A phenylalanine in a surface loop, close to a glutamate and to valines and a threonine around a neighbouring turn, is the most distinctive residue at this site on CopC, a periplasmic copper homeostasis protein from Pseudomonas. A 75-residue helical minibinder faced the site with its first and third helices. All structures and binding outcomes here were predicted by computer, and none was measured experimentally.

Target sequence: MKLSTALCFVFASTVSSLTWAHAHLQAPSPAEGSTVAAPAELRLTFTEGVEPAFSEVTLTDSTGNSTKAQVHRADNDTAVLVATPAAPLHAGSWTVHWKVVSVDTHRSEGQYTFNVK

Starting binder: DAEWRENRRTMGRTYRRMRRELRENPGEDPEIRRRKRKALRETKRFRQRVRGKENPTEAERRELKSLTERMLALL

Here is the predicted structure of the unmutated complex.
């Protein structure tokens, strides 16, 4: 009984945090850890709407060279950030660093990796 | 200009959030609170200057972004 009560409290706290949480990356395209032909654009789907004008996507290759992508919102979906690389992505491992501002003005950031063949 | 209107809405939401946090957190570090109040005053003056404006200058576009980013950095 004591364990069940503690578990409920922790679960309720976690749910409350997620309900008021910052935008989190829900699904990238290309998918994390995938190996694909060089994409012309990346599509980052978030758990909430995001503000492209205050958001940033940076692409870092395996040698540590970083470039900013141009970002905009997908048509009719404020939760999808479209990132266009400044130059074609060469073969190798790529780290995508994202920093976003949600429509409710919360900042969040993260990263993931995919590979170009 | 759709981008100008959207960015003004984001500034407005950020402004209201900062006002709310100041009201709800009276025990926050006084120096941080002072910086928030300064940012709010500057943003309020800017918002009054551009009220109803449809065709902003490039300087106004930069100022909107700068003020909004300064508020976001304090939040």
């Amino acid at each position: 009984m004591k364990l069940s009560t503690a578990l409920c409290f922790v679960f309720a706290s976690t749910v409350s945090s997620l309900t008021w949480a910052h935008a989190h990356l829900q699904a990238p395209s290309p998918a994390e850890g995938s190996t694909v032909a060089a994409p012309a654009e990346l599509r980052l789907t978030f758990t909430e709407g995001v503000e492209p004008a205050f958001s940033e996507v940076t692409l870092t290759d395996s040698t540590g060279n970083s470039t900013k992508a141009q970002v905009h919102r997908a048509d009719n979906d404020t939760a999808v950030l479209v990132a266009t690389p400044a130059a074609p992505l060469h073969a190798g491992s790529w780290t995508v660093h994202w920093k976003v501002v949600s429509v409710d003005t919360h900042r969040s950031e993260g990263q993931y990796t995919f590979n170009v063949k | 200009d759709a981008e100008w209107r959207e960015n003004r809405r984001t500034m407005g939401r950020t402004y209201r959030r900062m006002r709310r946090e100041l009201r709800e957190n009276p025990g926050e570090d006084p120096e941080i609170r002072r910086r928030k109040r300064k940012a709010l005053r500057e943003t309020k003056r800017f918002r009054q200057r551009v009220r109803g404006k449809e065709n902003p200058t490039e300087a106004e576009r930069r100022e909107l972004k700068s003020l909004t980013e300064r508020m976001l950095a304090l939040l």

Every mutation was made in the binder, each time on the best design so far.

## Design 1: T68→S

T68, in helix 3, rested against that phenylalanine, the target's F54. With serine, the design came out behind in the prediction. S68 still touched the ring, but binder K65 no longer did. Threonine's extra methyl group probably made the fit snugger.

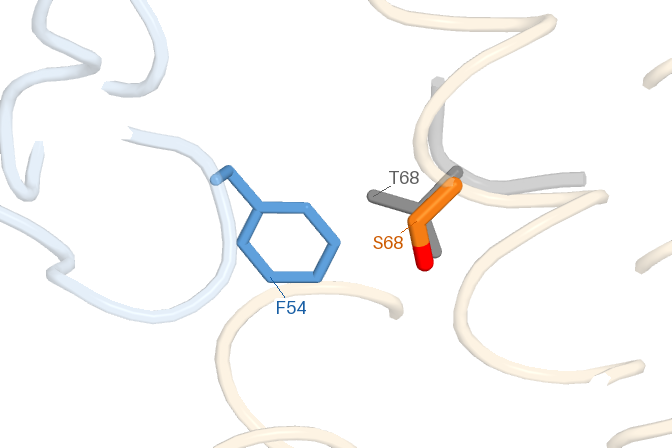
T68→S beside target F54, with the old side chain gray, the new one orange and target residues blue. Here and below, any dashes link polar atoms that lie close in one sampled model; some don't hold up in repeat predictions, and the text doesn't count them.

## Design 2: R17→Q and K65→Q

R17, in helix 1, hydrogen-bonded to target T105 and H106 and lay against the histidine, while K65, in helix 3, touched target F54. The pair was predicted to be strongly deleterious. No reliable binding arrangement emerged, so neither new contacts nor individual blame could be assigned.

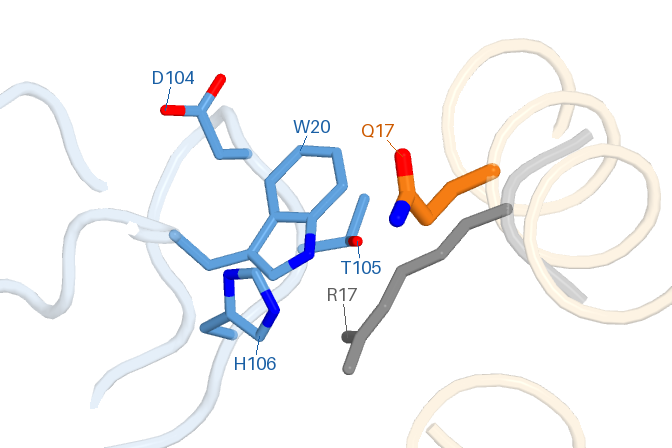
R17→Q with target W20, D104, T105 and H106.

## Design 3: T10→P and R17→N

T10, in helix 1, hydrogen-bonded to target E51 and touched both it and F54, while R17 held target T105 and H106. The modelled interface deteriorated. P10 kept the packing without the hydrogen bond, and N17 retained only a bond to T105. Asparagine's short reach or proline's tendency to disrupt helices could have been responsible.

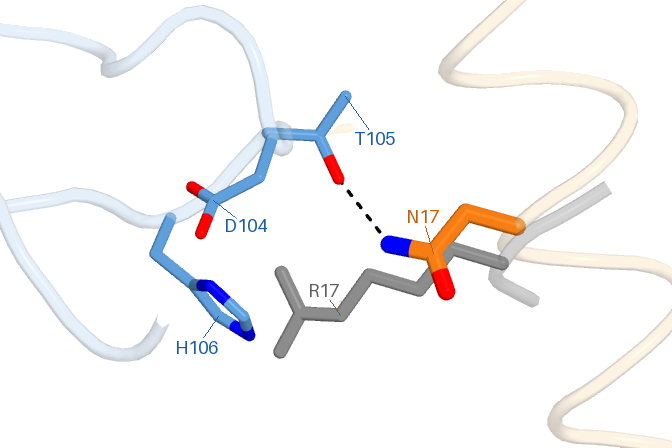
R17→N with target D104, T105 and H106.

## Design 4: E6→R and T14→V

In helix 1, E6 sat near the equally negative target E51, and T14 grazed target T105. This design was predicted to bind much more tightly and became the best design so far, carrying both mutations forward.

R6 formed a salt bridge with E51 and lay against target R73, despite their shared positive charge. V14 packed on T105. Turning repulsion into attraction plausibly helped, as could replacing a hydroxyl with a methyl group, but neither mutation was tested alone.

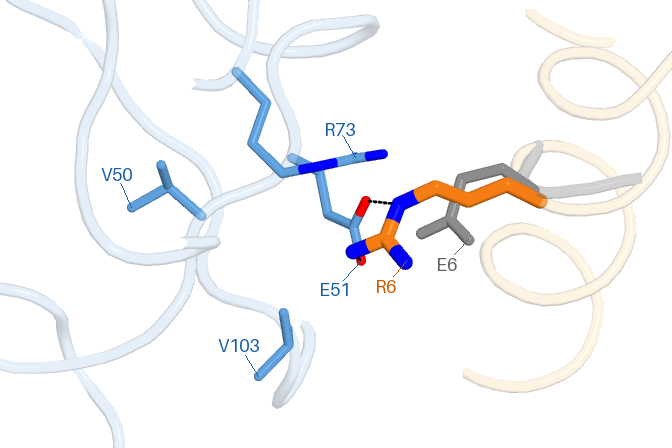
E6→R with target V50, E51, R73 and V103.

## Design 5: R6→D and R17→H

R6 paired with target E51, and R17 bonded to target T105 and H106. The design fell far behind in the prediction. D6 put a negative charge beside E51 again. H17 still bonded to T105 and touched H106, but lost the bonds to H106 and the T105 backbone. Both changes probably contributed.

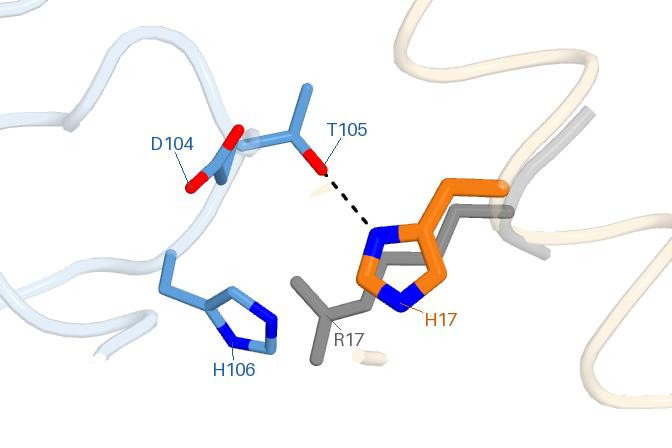
R17→H with target D104, T105 and H106.

## Design 6: A73→S

The binder's A73, in helix 3, only brushed target R107. Serine was predicted to be neutral and was not kept. It made equally little contact, suggesting that a small change at this edge mattered little.

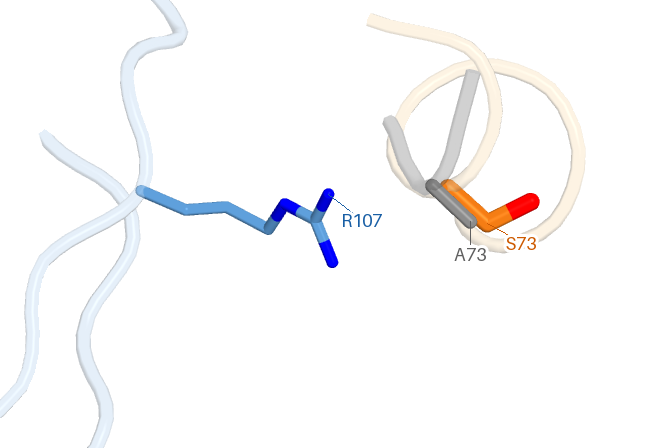
Binder A73→S beside target R107.

## Design 7: R6→M and L75→F

R6 engaged target E51 and R73, while L75, at the binder's tail, hardly reached target R107. Predicted binding was weaker. Uncharged M6 lost the salt bridge and only skimmed R73, and F75 gained no real contact. The missing charge pair was the likelier cause.

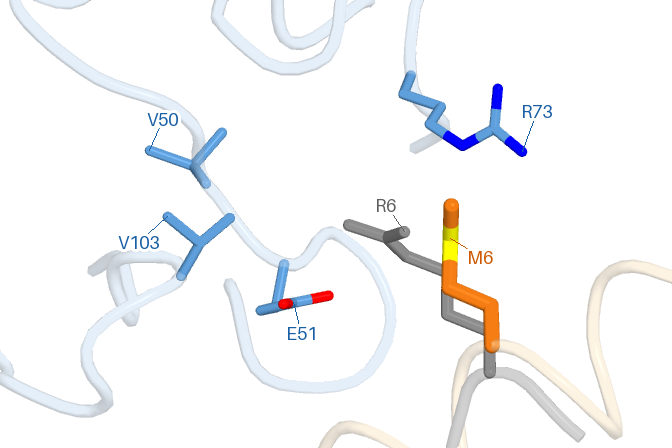
R6→M with target V50, E51, R73 and V103.

## Design 8: N7→I and T68→G

N7, in helix 1, lightly touched target A53 and F54, and T68 rested on F54. The modelled interface deteriorated sharply. I7 packed on both target residues and binder M11 reached F54, but G68 almost lost the ring. Binder R13 also lost its salt bridge to target E51 and its bond to the target's V103 backbone. Glycine may have left a gap and loosened the helix, though isoleucine could also have shifted the fit.

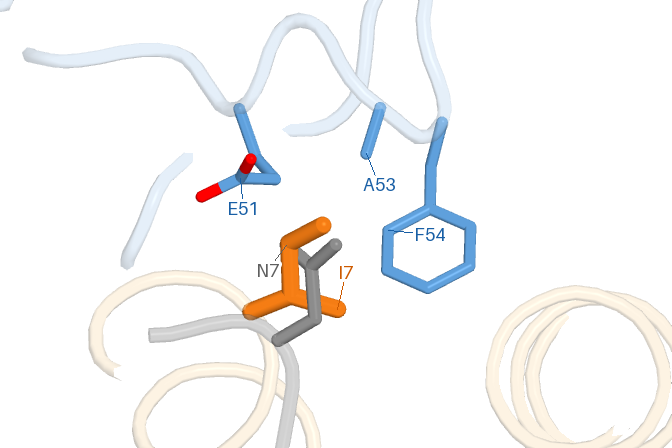
N7→I with target E51, A53 and F54.

## Design 9: R13→T and L75→E

R13, in helix 1, linked the target's E51 side chain and V103 backbone, while L75 grazed target R107. Together the mutations were predicted to be deleterious. T13 merely packed on target T105, and E75 found no stable partner. Binder L72 gained packing on R107, but R6 and T10 lost theirs on target R73 and E51, respectively. Threonine probably lacked the reach and charge to replace arginine.

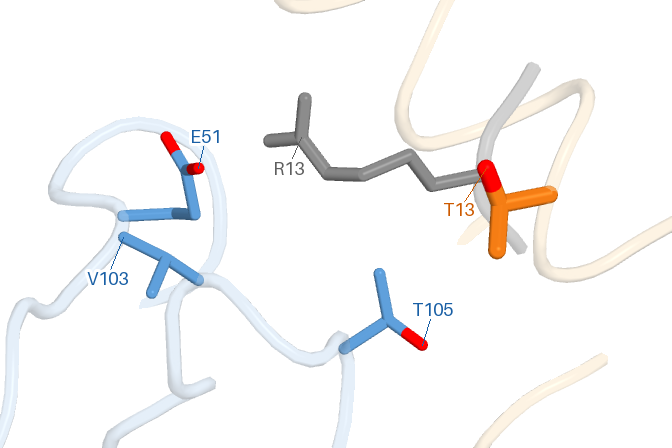
R13→T with target E51, V103 and T105.

## Design 10: R13→L and L72→Q

R13 bonded to target E51 and V103. L72, in helix 3, packed on target V101 and hydrogen-bonded through its own backbone to target R107. The design was predicted to bind much more weakly. L13 traded its polar bonds for packing on target T105, and binder T10 stopped packing on E51. Q72 kept leucine's contacts, adding packing on R107 and a bond to the T105 backbone. Either mutation might have caused the decline.

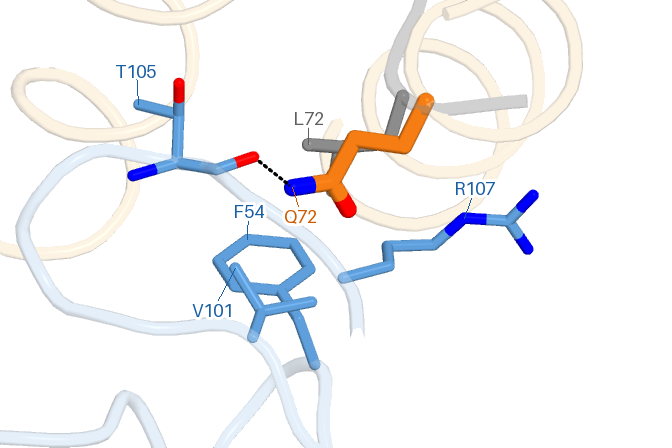
L72→Q with target F54, V101, T105 and R107.

## Design 11: L72→Q

Here only L72, the partner of target V101 and R107, was replaced. This design also came out far behind in the prediction, so glutamine alone sufficed for a large loss. Q72 made the same extra contacts as before, which did not explain the result. Partly burying a polar amide beside valine may have cost more than the new hydrogen bond repaid.

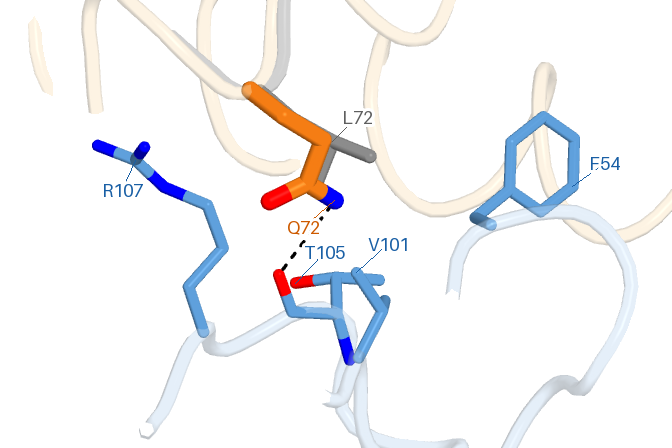
L72→Q, made alone, with target F54, V101, T105 and R107.

## Design 12: L72→H

Histidine was next to replace the leucine on target V101. It was predicted to be strongly deleterious, although H72 touched target F54, V101 and R107 and kept the backbone bond. As with glutamine, more contacts apparently could not make up for losing a nonpolar side chain of leucine's shape.

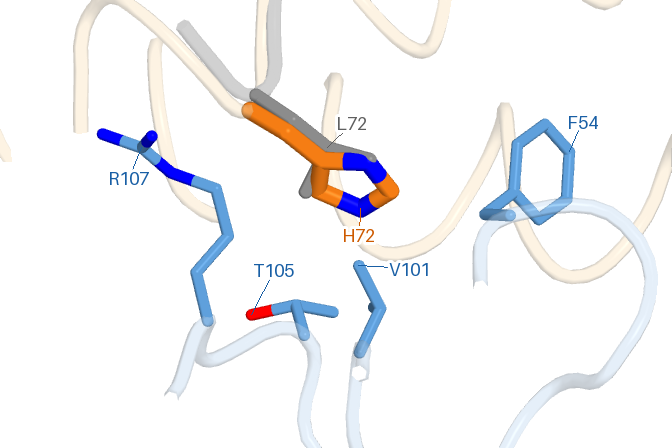
L72→H with target F54, V101, T105 and R107.

## Design 13: R6→A and R13→L

Both arginines formed salt bridges with target E51. The modelled interface deteriorated. A6 made no lasting contact, L13 packed on target T105, and binder T10 lost its packing on E51. Leaving the glutamate without either positive partner was the likely reason.

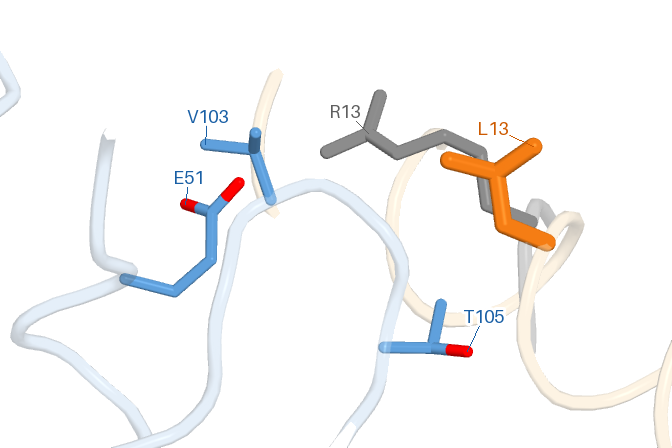
R13→L with target E51, V103 and T105.

## Design 14: R13→W

R13, which bonded to target E51 and V103, was now changed alone. Predicted binding was much weaker. W13 scarcely touched target T105, and binder T10 again stopped packing on E51. Like threonine and leucine, tryptophan reproduced neither polar bond, suggesting that this position depended on arginine's long reach and charged tip.

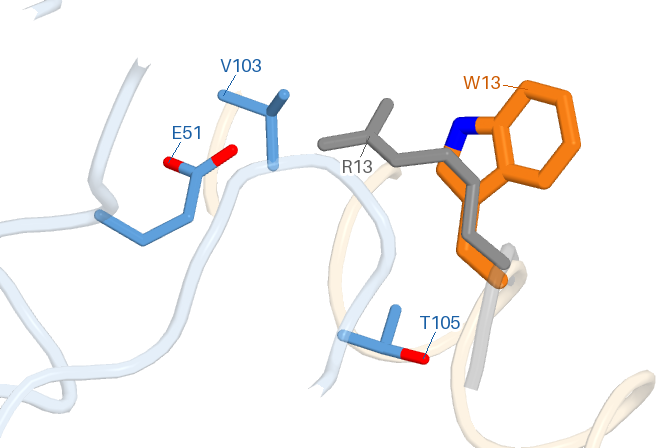
R13→W with target E51, V103 and T105.

## Design 15: R6→K and A73→Y

R6 contacted target E51 and R73, and binder A73 brushed target R107. The design came out behind in the prediction. K6 preserved arginine's contacts, including the salt bridge, and Y73 remained marginal, so the contacts offered no explanation and either mutation could have been responsible.

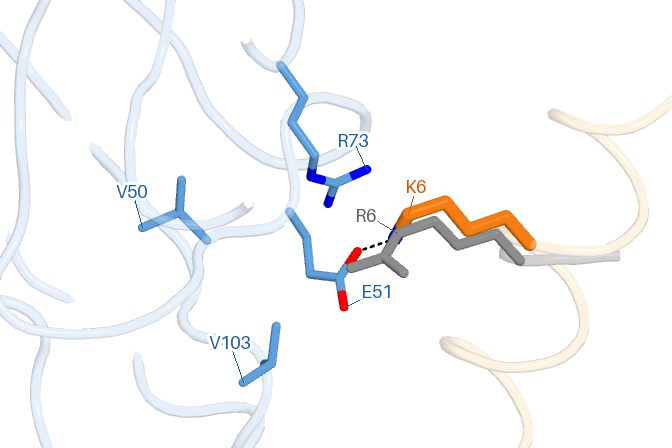
R6→K with target V50, E51, R73 and V103.

## Design 16: T10→F

T10 hydrogen-bonded to target E51 and packed against it and F54. Phenylalanine was predicted to be beneficial and was kept. F10 gave up the hydrogen bond but retained the packing and extended it to target V101, V103 and T105, while binder E69 regained a contact with F54. The ring probably filled a largely nonpolar space that threonine had left open.

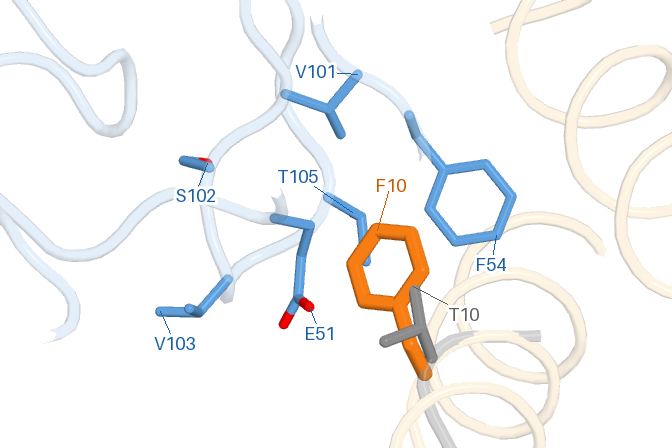
T10→F with target E51, F54, V101, S102, V103 and T105.

## What the target wants from a binder

The best design overall carried E6→R, T10→F and T14→V. It had a confidently modelled interface and was predicted to bind much more tightly than the starting binder.

Final binder: DAEWRRNRRFMGRVYRRMRRELRENPGEDPEIRRRKRKALRETKRFRQRVRGKENPTEAERRELKSLTERMLALL

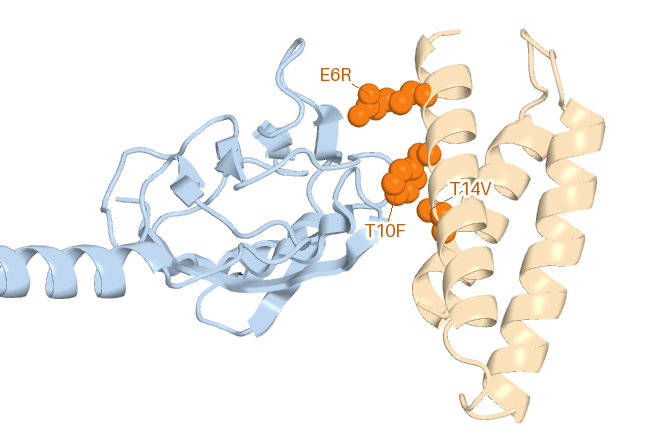
The final complex, with the target pale blue, the binder pale orange and the mutated side chains as orange spheres.

The predictions favored a nonpolar centre, with binder F10 spanning target F54, V101, V103 and T105, and binder L72 covering F54 and V101. Binder K65, T68 and E69 flanked F54, and V14 rested on T105. Around this centre, they favored long, positive side chains: binder R6 and R13 for target E51, with R13 also bonding to the V103 backbone, and R17 for hydrogen bonds to target T105. The evidence for positions 6, 14, 17 and 65 came only from paired mutations.

They disfavored acidic residues near target E51, uncharged replacements for binder R13, polar residues at binder position 72 and smaller ones at 68. Changes at binder positions 73 and 75 brought no evident gain. Added contacts appeared to help only when the side chain's chemistry suited the surface it covered.